# Side-chain swaps in a nanobody against a Micrococcaceae ATP-binding protein

The target is an ATP-binding protein from Micrococcaceae.

Target sequence: MKSDARCRIEVVVSDGRELNGLLDKAVDTLLATALERKKNGILVTRHDGSRYTVELSDEVPYGLTHERSI

Starting nanobody, numbered sequentially along the chain: QLQLQESGPGLVKPSETLSLTCTVSGGSITSTDYLFGWIRQPPGKGLEWIGHIYDGALISYNPSLENRVTISVDTSKNQFSLKLSSVTAADTAVYYCARALYFYTDFLPDYVDYRGQGTLVTVSS

All structures and binding outcomes described here are computed predictions rather than measurements.

## CDR2 and the target strand

The first mutant swaps alanine 57 to methionine and isoleucine 59 to asparagine, both in the binder's CDR2, and the model says the pair greatly weakens the interface. In the starting design, Ala57 and Ile59 make backbone hydrogen bonds with Val12 and Glu10 of a target strand, and Ala57 also rests against target Leu22. The mutant cannot be placed reliably on the target. Disturbed strand pairing is a plausible cause, although neither swap can be blamed alone.

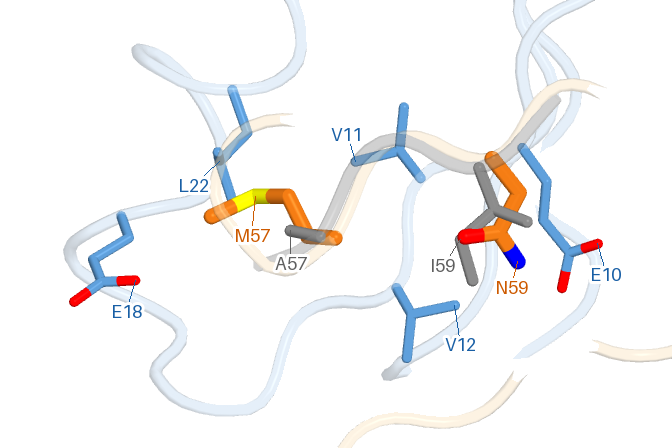
Alanine 57 to methionine and isoleucine 59 to asparagine, overlaid on the earlier pose, with old side chains gray, new ones orange and target Glu10, Val12 and Leu22 blue. In every panel, a dashed line is a polar contact in that particular model; the discussion ignores those that don't recur across predictions.

The mutant with leucine 58 to histidine in CDR2 and tyrosine 102 to phenylalanine in CDR3 is predicted to bind far less tightly than the starting design. Binder Leu58 nestles between the target's strand (Ile9, Val11) and helix (Leu22, Lys25, Ala26), while Tyr102 hydrogen-bonds to target Thr29. No dependable pose emerges after the swaps. Polar histidine probably suits this largely hydrophobic site poorly, but losing the tyrosine hydroxyl may also contribute.

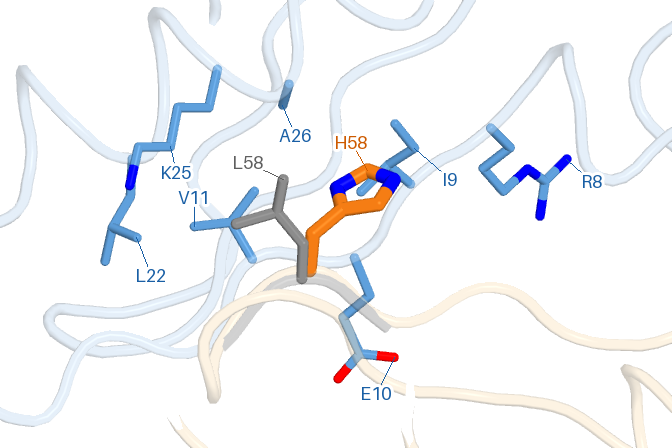
Leucine 58 to histidine, overlaid on the earlier pose among target Ile9, Val11, Leu22, Lys25 and Ala26.

## The loops facing the target helices

Following a swap of threonine 105 to glycine in CDR3, the modelled complex is more stable, and this mutant becomes the best design so far. Thr105 only grazes target Arg6, and Gly105 only grazes Arg6 and Thr29. Elsewhere, binder Ile39, Trp49 and Pro109 gain contact with target Met1. The benefit may therefore be indirect, with flexible glycine letting the loop settle differently.

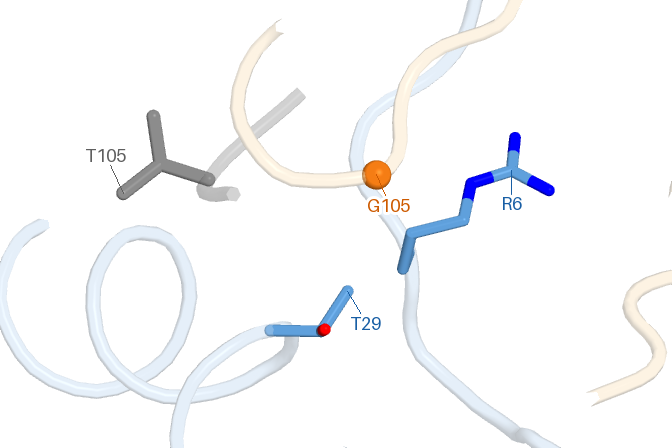
Threonine 105 to glycine near target Arg6 and Thr29, with the old binder overlaid on the new pose.

The model says that swapping serine 60 to glutamine in CDR2 and tyrosine 104 to glutamine in CDR3 strengthens the interface, and both swaps are carried forward. The short Ser60 scarcely reaches target Arg8 and Ile9, whereas Gln60 lies against target Ala5 and Ile9. Binder residue 104 merely brushes target Arg6 and Thr29 in either form. The contacts suggest that extra reach at position 60 helps, but this mutant does not separate the two swaps.

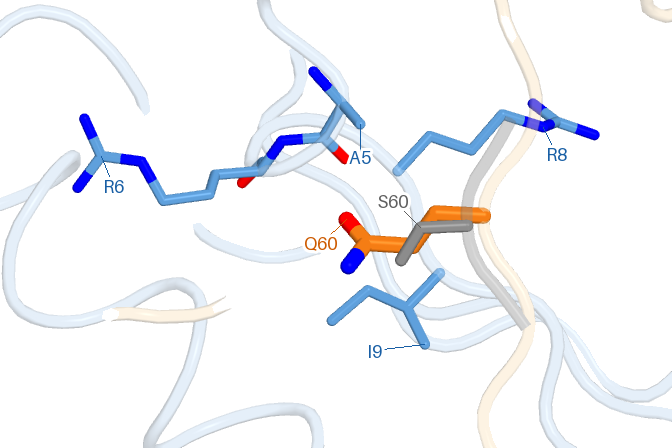
Serine 60 to glutamine beside target Ala5, Arg6, Arg8 and Ile9.

With alanine 57 to methionine in CDR2 and proline 109 to methionine in CDR3, the nanobody is expected to bind much less tightly than the best design so far. Met57 keeps the backbone bond to target Val12 and the contact with Leu22, but neighbouring binder Leu58 loses target Val11. Met109 gives up proline's contact with target Met1 and finds no lasting replacement. The longer side chain at 57 may nudge CDR2 out of its seat, though the other swap could share the cost.

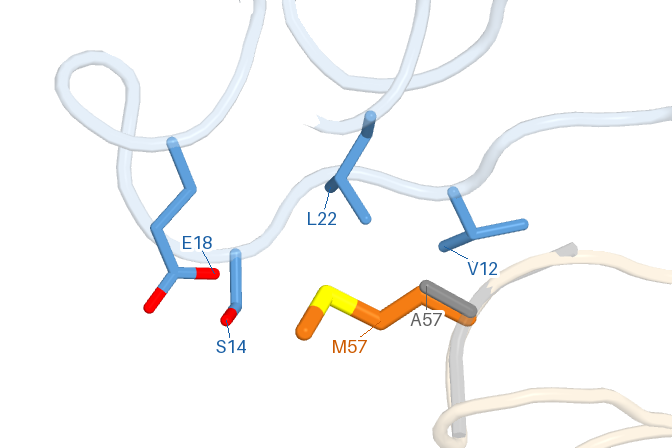
Alanine 57 to methionine near target Val12, Ser14, Glu18 and Leu22.

After swaps of alanine 57 to glutamate and glycine 105 to glutamine, the computed complex is far less stable. Binder Ala57 had engaged target Val12 and Leu22, and Gly105 had skimmed target Thr29, but the mutant has no trustworthy pose. Glutamate would bring bulk and charge beside a hydrophobic leucine, while glutamine would remove glycine's flexibility from CDR3. Either could matter.

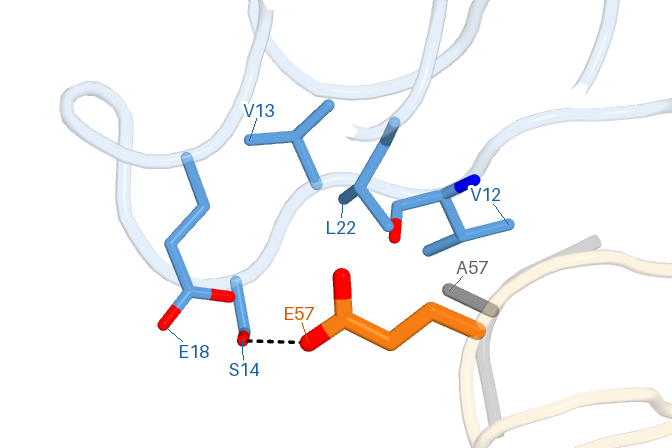
Alanine 57 to glutamate near target Val12, Val13, Ser14, Glu18 and Leu22.

## Around target Met1, Arg6 and Leu22

According to the model, swapping aspartate 106 to tryptophan in CDR3 weakens the interface. Asp106 lies against target Arg6 and forms a salt bridge with it. Trp106 does neither and makes only a glancing contact with target Thr33. The large ring apparently finds no surface to make up for leaving the arginine.

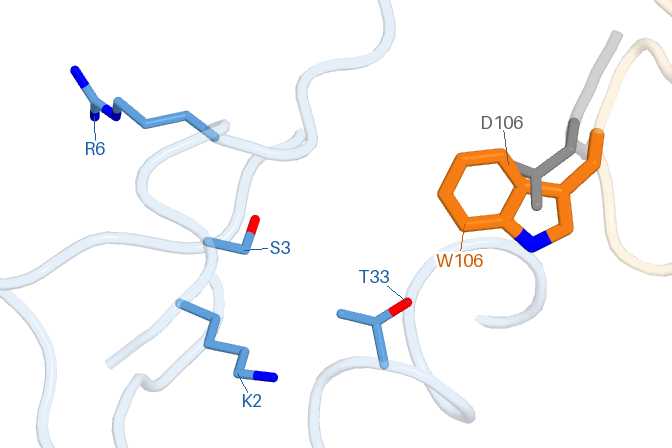
Aspartate 106 to tryptophan with target Lys2, Ser3, Arg6 and Thr33.

The mutant carrying glutamine 104 to glutamate in CDR3 is predicted to bind about as tightly as the best design so far, so Gln104 stays. Glutamate replaces faint contacts with target Arg6 and Thr29 by a salt bridge to Arg6. A charge pair at the edge of an interface often gains little over the same charges surrounded by water, which may explain the lack of benefit.

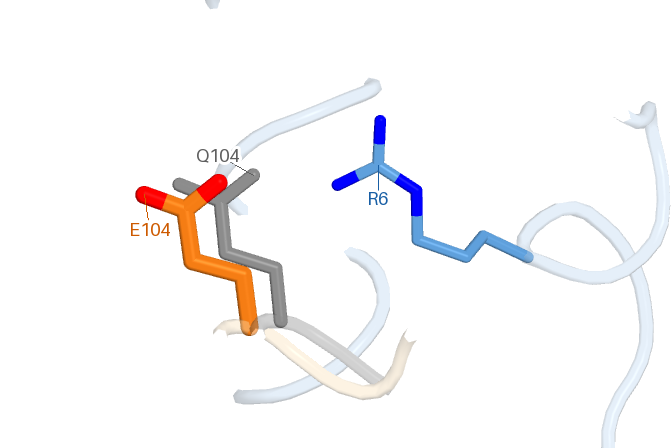
Glutamine 104 to glutamate beside target Arg6.

Following a swap of alanine 57 to leucine, the modelled complex is much less stable. Alanine's backbone bond to target Val12 and its fit against Leu22 give way to a pose too uncertain to interpret. Because this swap comes alone, the loss can be assigned to binder position 57. Leucine is also hydrophobic, so its size is the likelier problem.

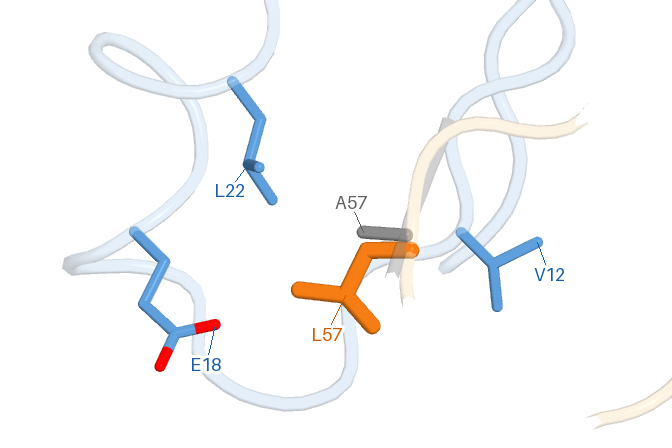
Alanine 57 to leucine near target Val12, Glu18 and Leu22.

The model says that proline 109 to phenylalanine in CDR3 leaves the interface about as strong as before, and the swap is not kept. Pro109 touches target Met1, whereas Phe109 has no persistent partner, and binder Pro63 gains contact with target Ala5. The Met1 contact thus seems dispensable, or at least easily offset.

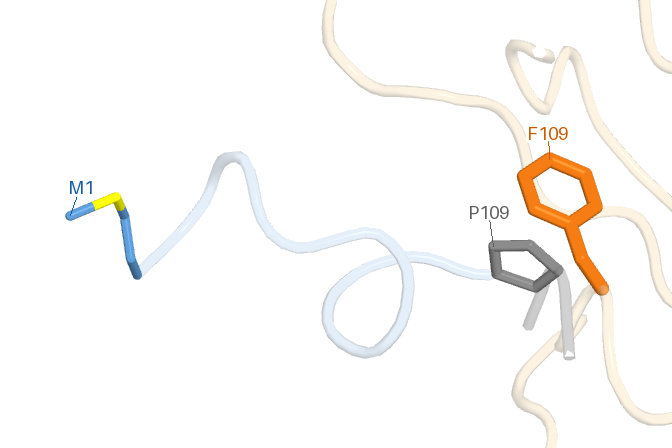
Proline 109 to phenylalanine with target Met1.

With aspartate 106 to leucine, the nanobody is expected to bind about as tightly as the best design so far, which retains Asp106. Leucine loses the salt bridge but still lies against target Arg6. Taken with the tryptophan mutant, which loses both, this suggests that contact with the arginine matters more than pairing with its charge.

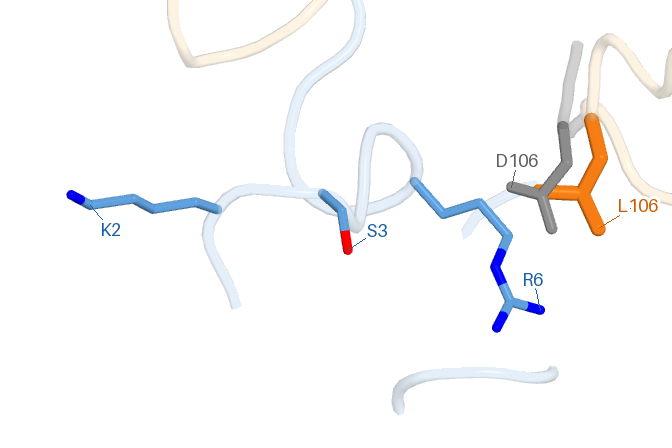
Aspartate 106 to leucine with target Lys2, Ser3 and Arg6.

## The flanks of binder Leu58 and the CDR3 rim

After swaps of isoleucine 59 to asparagine and glutamine 104 to tyrosine, the predicted complex is less stable. Asn59 keeps the backbone bond to target Glu10 and adds a further hydrogen bond to it, while Tyr104, like glutamine, only brushes target Arg6 and Thr29. Binder Gln60 and Tyr61 also gain hydrogen bonds, to the target's Ala5 backbone and Glu10 respectively. These gains do not explain the loss. Asparagine may support a strand less well than β-branched isoleucine, though the swap at 104 cannot be excluded.

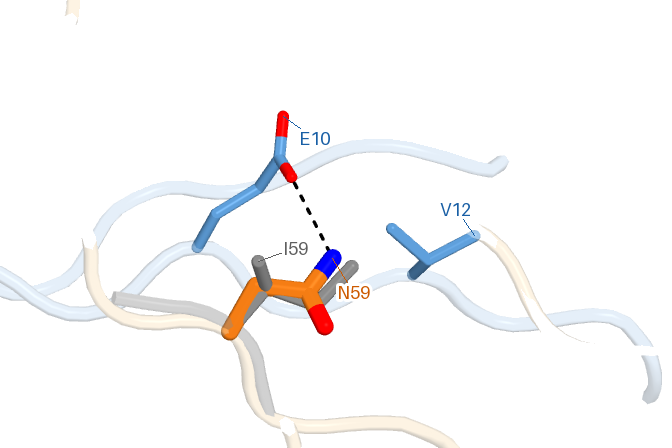
Isoleucine 59 to asparagine beside target Glu10 and Val12.

In the model, swapping alanine 57 to proline and glutamine 104 to serine sharply weakens the interface. Pro57 is still placed against target Val12 and Leu22 with a backbone bond intact, and Ser104 loses only a faint touch on target Thr29. Binder Gln60 and Pro63 even gain contacts with target Ala5, so the contacts offer little explanation. Proline's rigid ring may strain the CDR2 backbone where it pairs with the target.

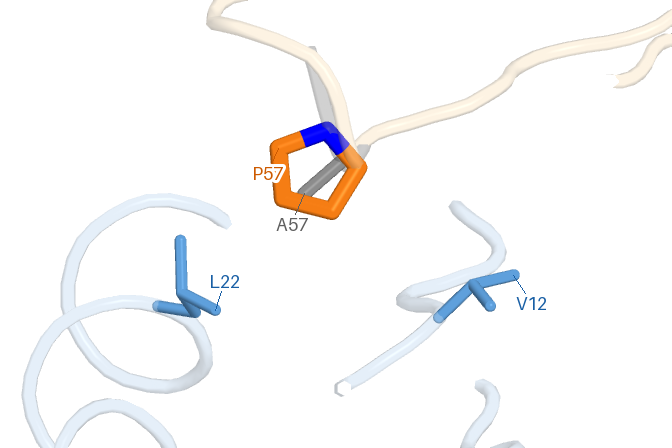
Alanine 57 to proline beside target Val12 and Leu22.

The mutant combining aspartate 55 to valine in CDR2 with leucine 101 to proline in CDR3 is predicted to bind more tightly, and it becomes the best design so far. Val55 trades a salt bridge with target Lys25 for packing against that residue, whose long aliphatic stem can suit a nonpolar partner. Neither Leu101 nor Pro101 holds a contact with the target. Binder Gln60 gains a hydrogen bond to the backbone of target Ala5, and Tyr102 recovers the bond to target Thr29 seen in the starting design. Valine's packing, a proline-stiffened CDR3 or both could be responsible.

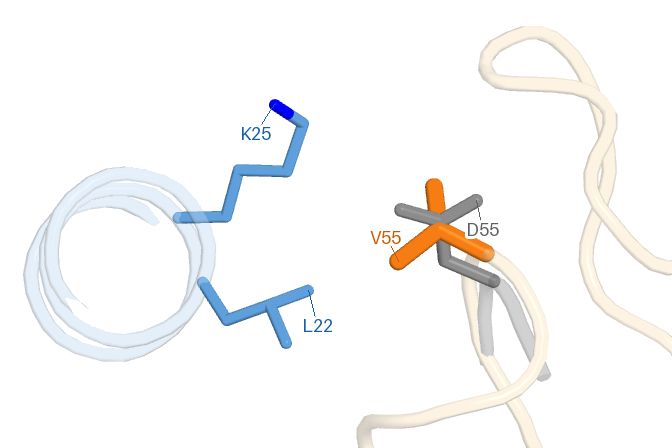
Aspartate 55 to valine beside target Leu22 and Lys25.

Following swaps of glutamine 60 to tyrosine and tyrosine 61 to methionine in CDR2, the computed complex is far less stable. Tyr60 still meets target Ile9 and now reaches Thr29, but it lacks the bond to the Ala5 backbone, and binder Tyr102 loses its bond to Thr29. Binder residue 61 only skims target Ala5 and Glu10 in either form. The ring at 60 may crowd Tyr102 away from its partner, although the swaps are not tested apart.

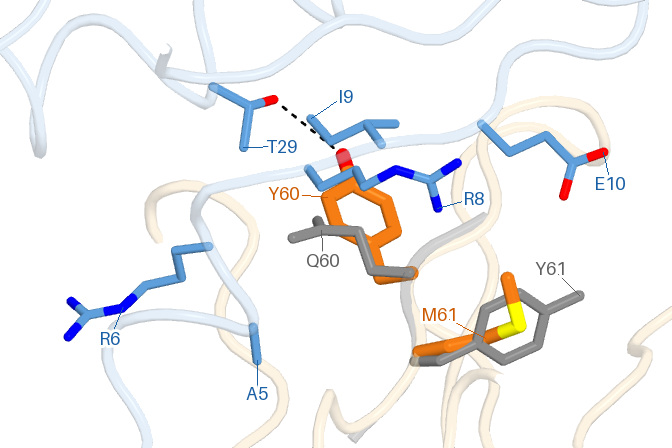
Glutamine 60 to tyrosine and tyrosine 61 to methionine near target Ala5, Ile9, Glu10 and Thr29.

The model says that glutamine 104 to tyrosine with tyrosine 111 to alanine, both in CDR3, leaves the strength of the interface essentially unchanged, and neither is adopted. Tyr104 settles against target Ala32, where glutamine had only grazed Thr29 and Ala32. Binder residue 111 has no lasting target contact before or after. Both positions appear tolerant, unless their effects cancel.

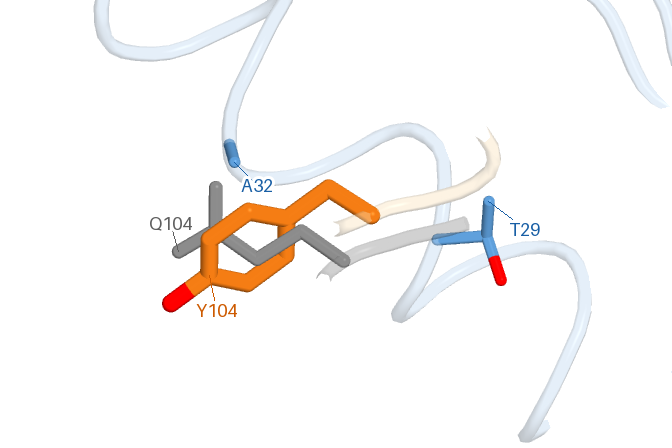
Glutamine 104 to tyrosine near target Thr29 and Ala32.

With isoleucine 59 to lysine, the nanobody is expected to bind far less tightly than the best design so far. The backbone bond to target Glu10 survives, but the binder shifts on the target, and lysine forms no salt bridge with that glutamate. The side chain evidently matters even where the bond runs through the backbone, perhaps because isoleucine holds CDR2 in an extended shape better than flexible lysine does.

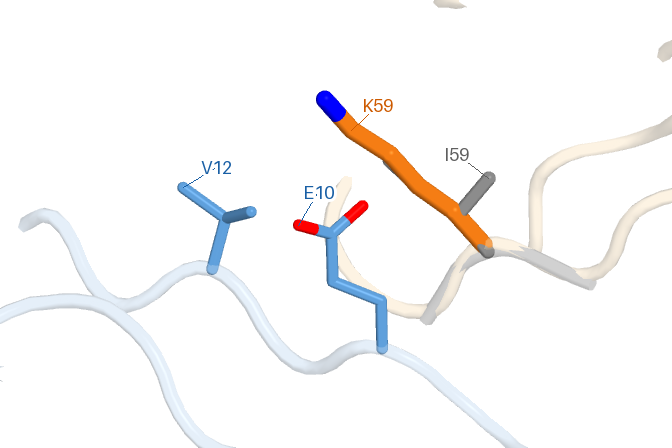
Isoleucine 59 to lysine beside target Glu10 and Val12.

After swaps of valine 55 to glycine and glutamine 60 to aspartate, the modelled complex is much less stable. Gly55 lets go of target Lys25, and Asp60 loses the bond to target Ala5, only brushing Arg6, Arg8 and Ile9. Between them, binder Ala57 and Leu58 both lose target Leu22, and Leu58 also loses Val11. New contacts from binder Tyr54 to target Lys25 and from binder Tyr61 to target Glu10 do not compensate. Shortening both flanking side chains seems to loosen the hydrophobic centre.

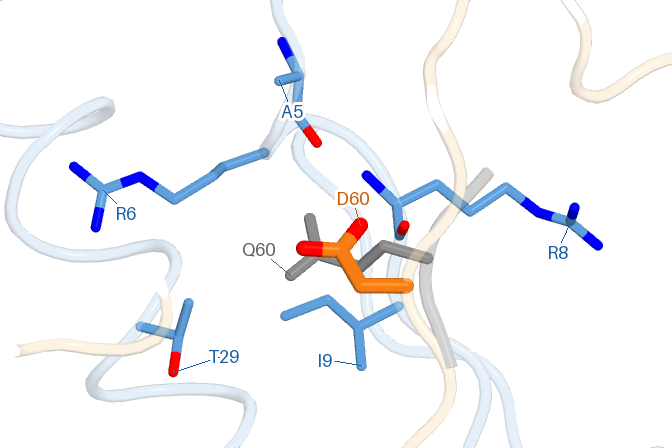
Glutamine 60 to aspartate among target Ala5, Arg6, Arg8, Ile9 and Thr29.

According to the model, swapping alanine 57 to methionine and isoleucine 59 to alanine greatly weakens the interface. The original residues pair with the backbone of target Val12 and Glu10, whereas the mutant finds no convincing placement. Added bulk at 57 and lost branching at 59 are both plausible causes, in line with the single swaps at these positions.

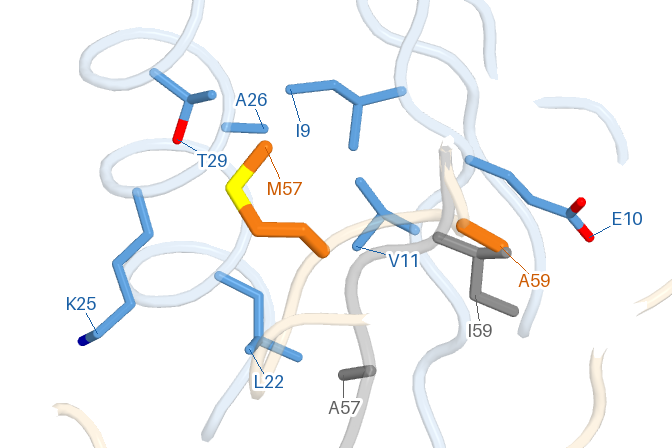
Alanine 57 to methionine and isoleucine 59 to alanine, overlaid on the earlier pose near target Ile9, Glu10, Val11 and Leu22.

## The interface as a whole

The best design overall carries aspartate 55 to valine, serine 60 to glutamine, leucine 101 to proline, tyrosine 104 to glutamine and threonine 105 to glycine. It is predicted to bind far more tightly than the starting nanobody, and its interface is modelled with confidence.

Its sequence is: QLQLQESGPGLVKPSETLSLTCTVSGGSITSTDYLFGWIRQPPGKGLEWIGHIYVGALIQYNPSLENRVTISVDTSKNQFSLKLSSVTAADTAVYYCARAPYFQGDFLPDYVDYRGQGTLVTVSS

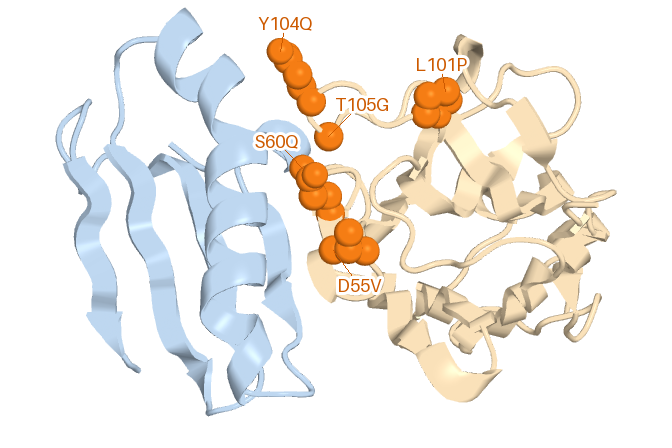
The whole final complex, with the target pale blue, the binder pale orange and side chains that differ from the start as orange spheres.

The predictions favor a binder whose CDR2 pairs with the target strand at Glu10 and Val12 and sets a hydrophobic Leu58 between that strand and the neighbouring helix. On either side, they favor a small alanine at 57 and a β-branched isoleucine at 59. Val55 against target Lys25 and Gln60 reaching target Ala5 and Ile9 extend this surface, although each arrives with a second swap and cannot take sole credit.

Around this centre, binder Tyr102 hydrogen-bonds to target Thr29, framework Glu66 forms a salt bridge with target Arg8, and framework Trp49 and Pro63 rest on target Ala5 and Asp4. In CDR3, the predictions prefer glycine to threonine at 105, and at 106 a side chain that stays against target Arg6, whether aspartate or leucine. Positions 104 and 109 tolerate some variation.

The changes to avoid, on these predictions, are anything larger than alanine at 57, lysine at 59 and tryptophan at 106. Paired swaps also cast doubt on histidine at 58, asparagine or alanine at 59, glycine at 55, and tyrosine or aspartate at 60. An added salt bridge or hydrogen bond does not reliably improve predicted binding, and preserving the close fit of CDR2 appears to matter more.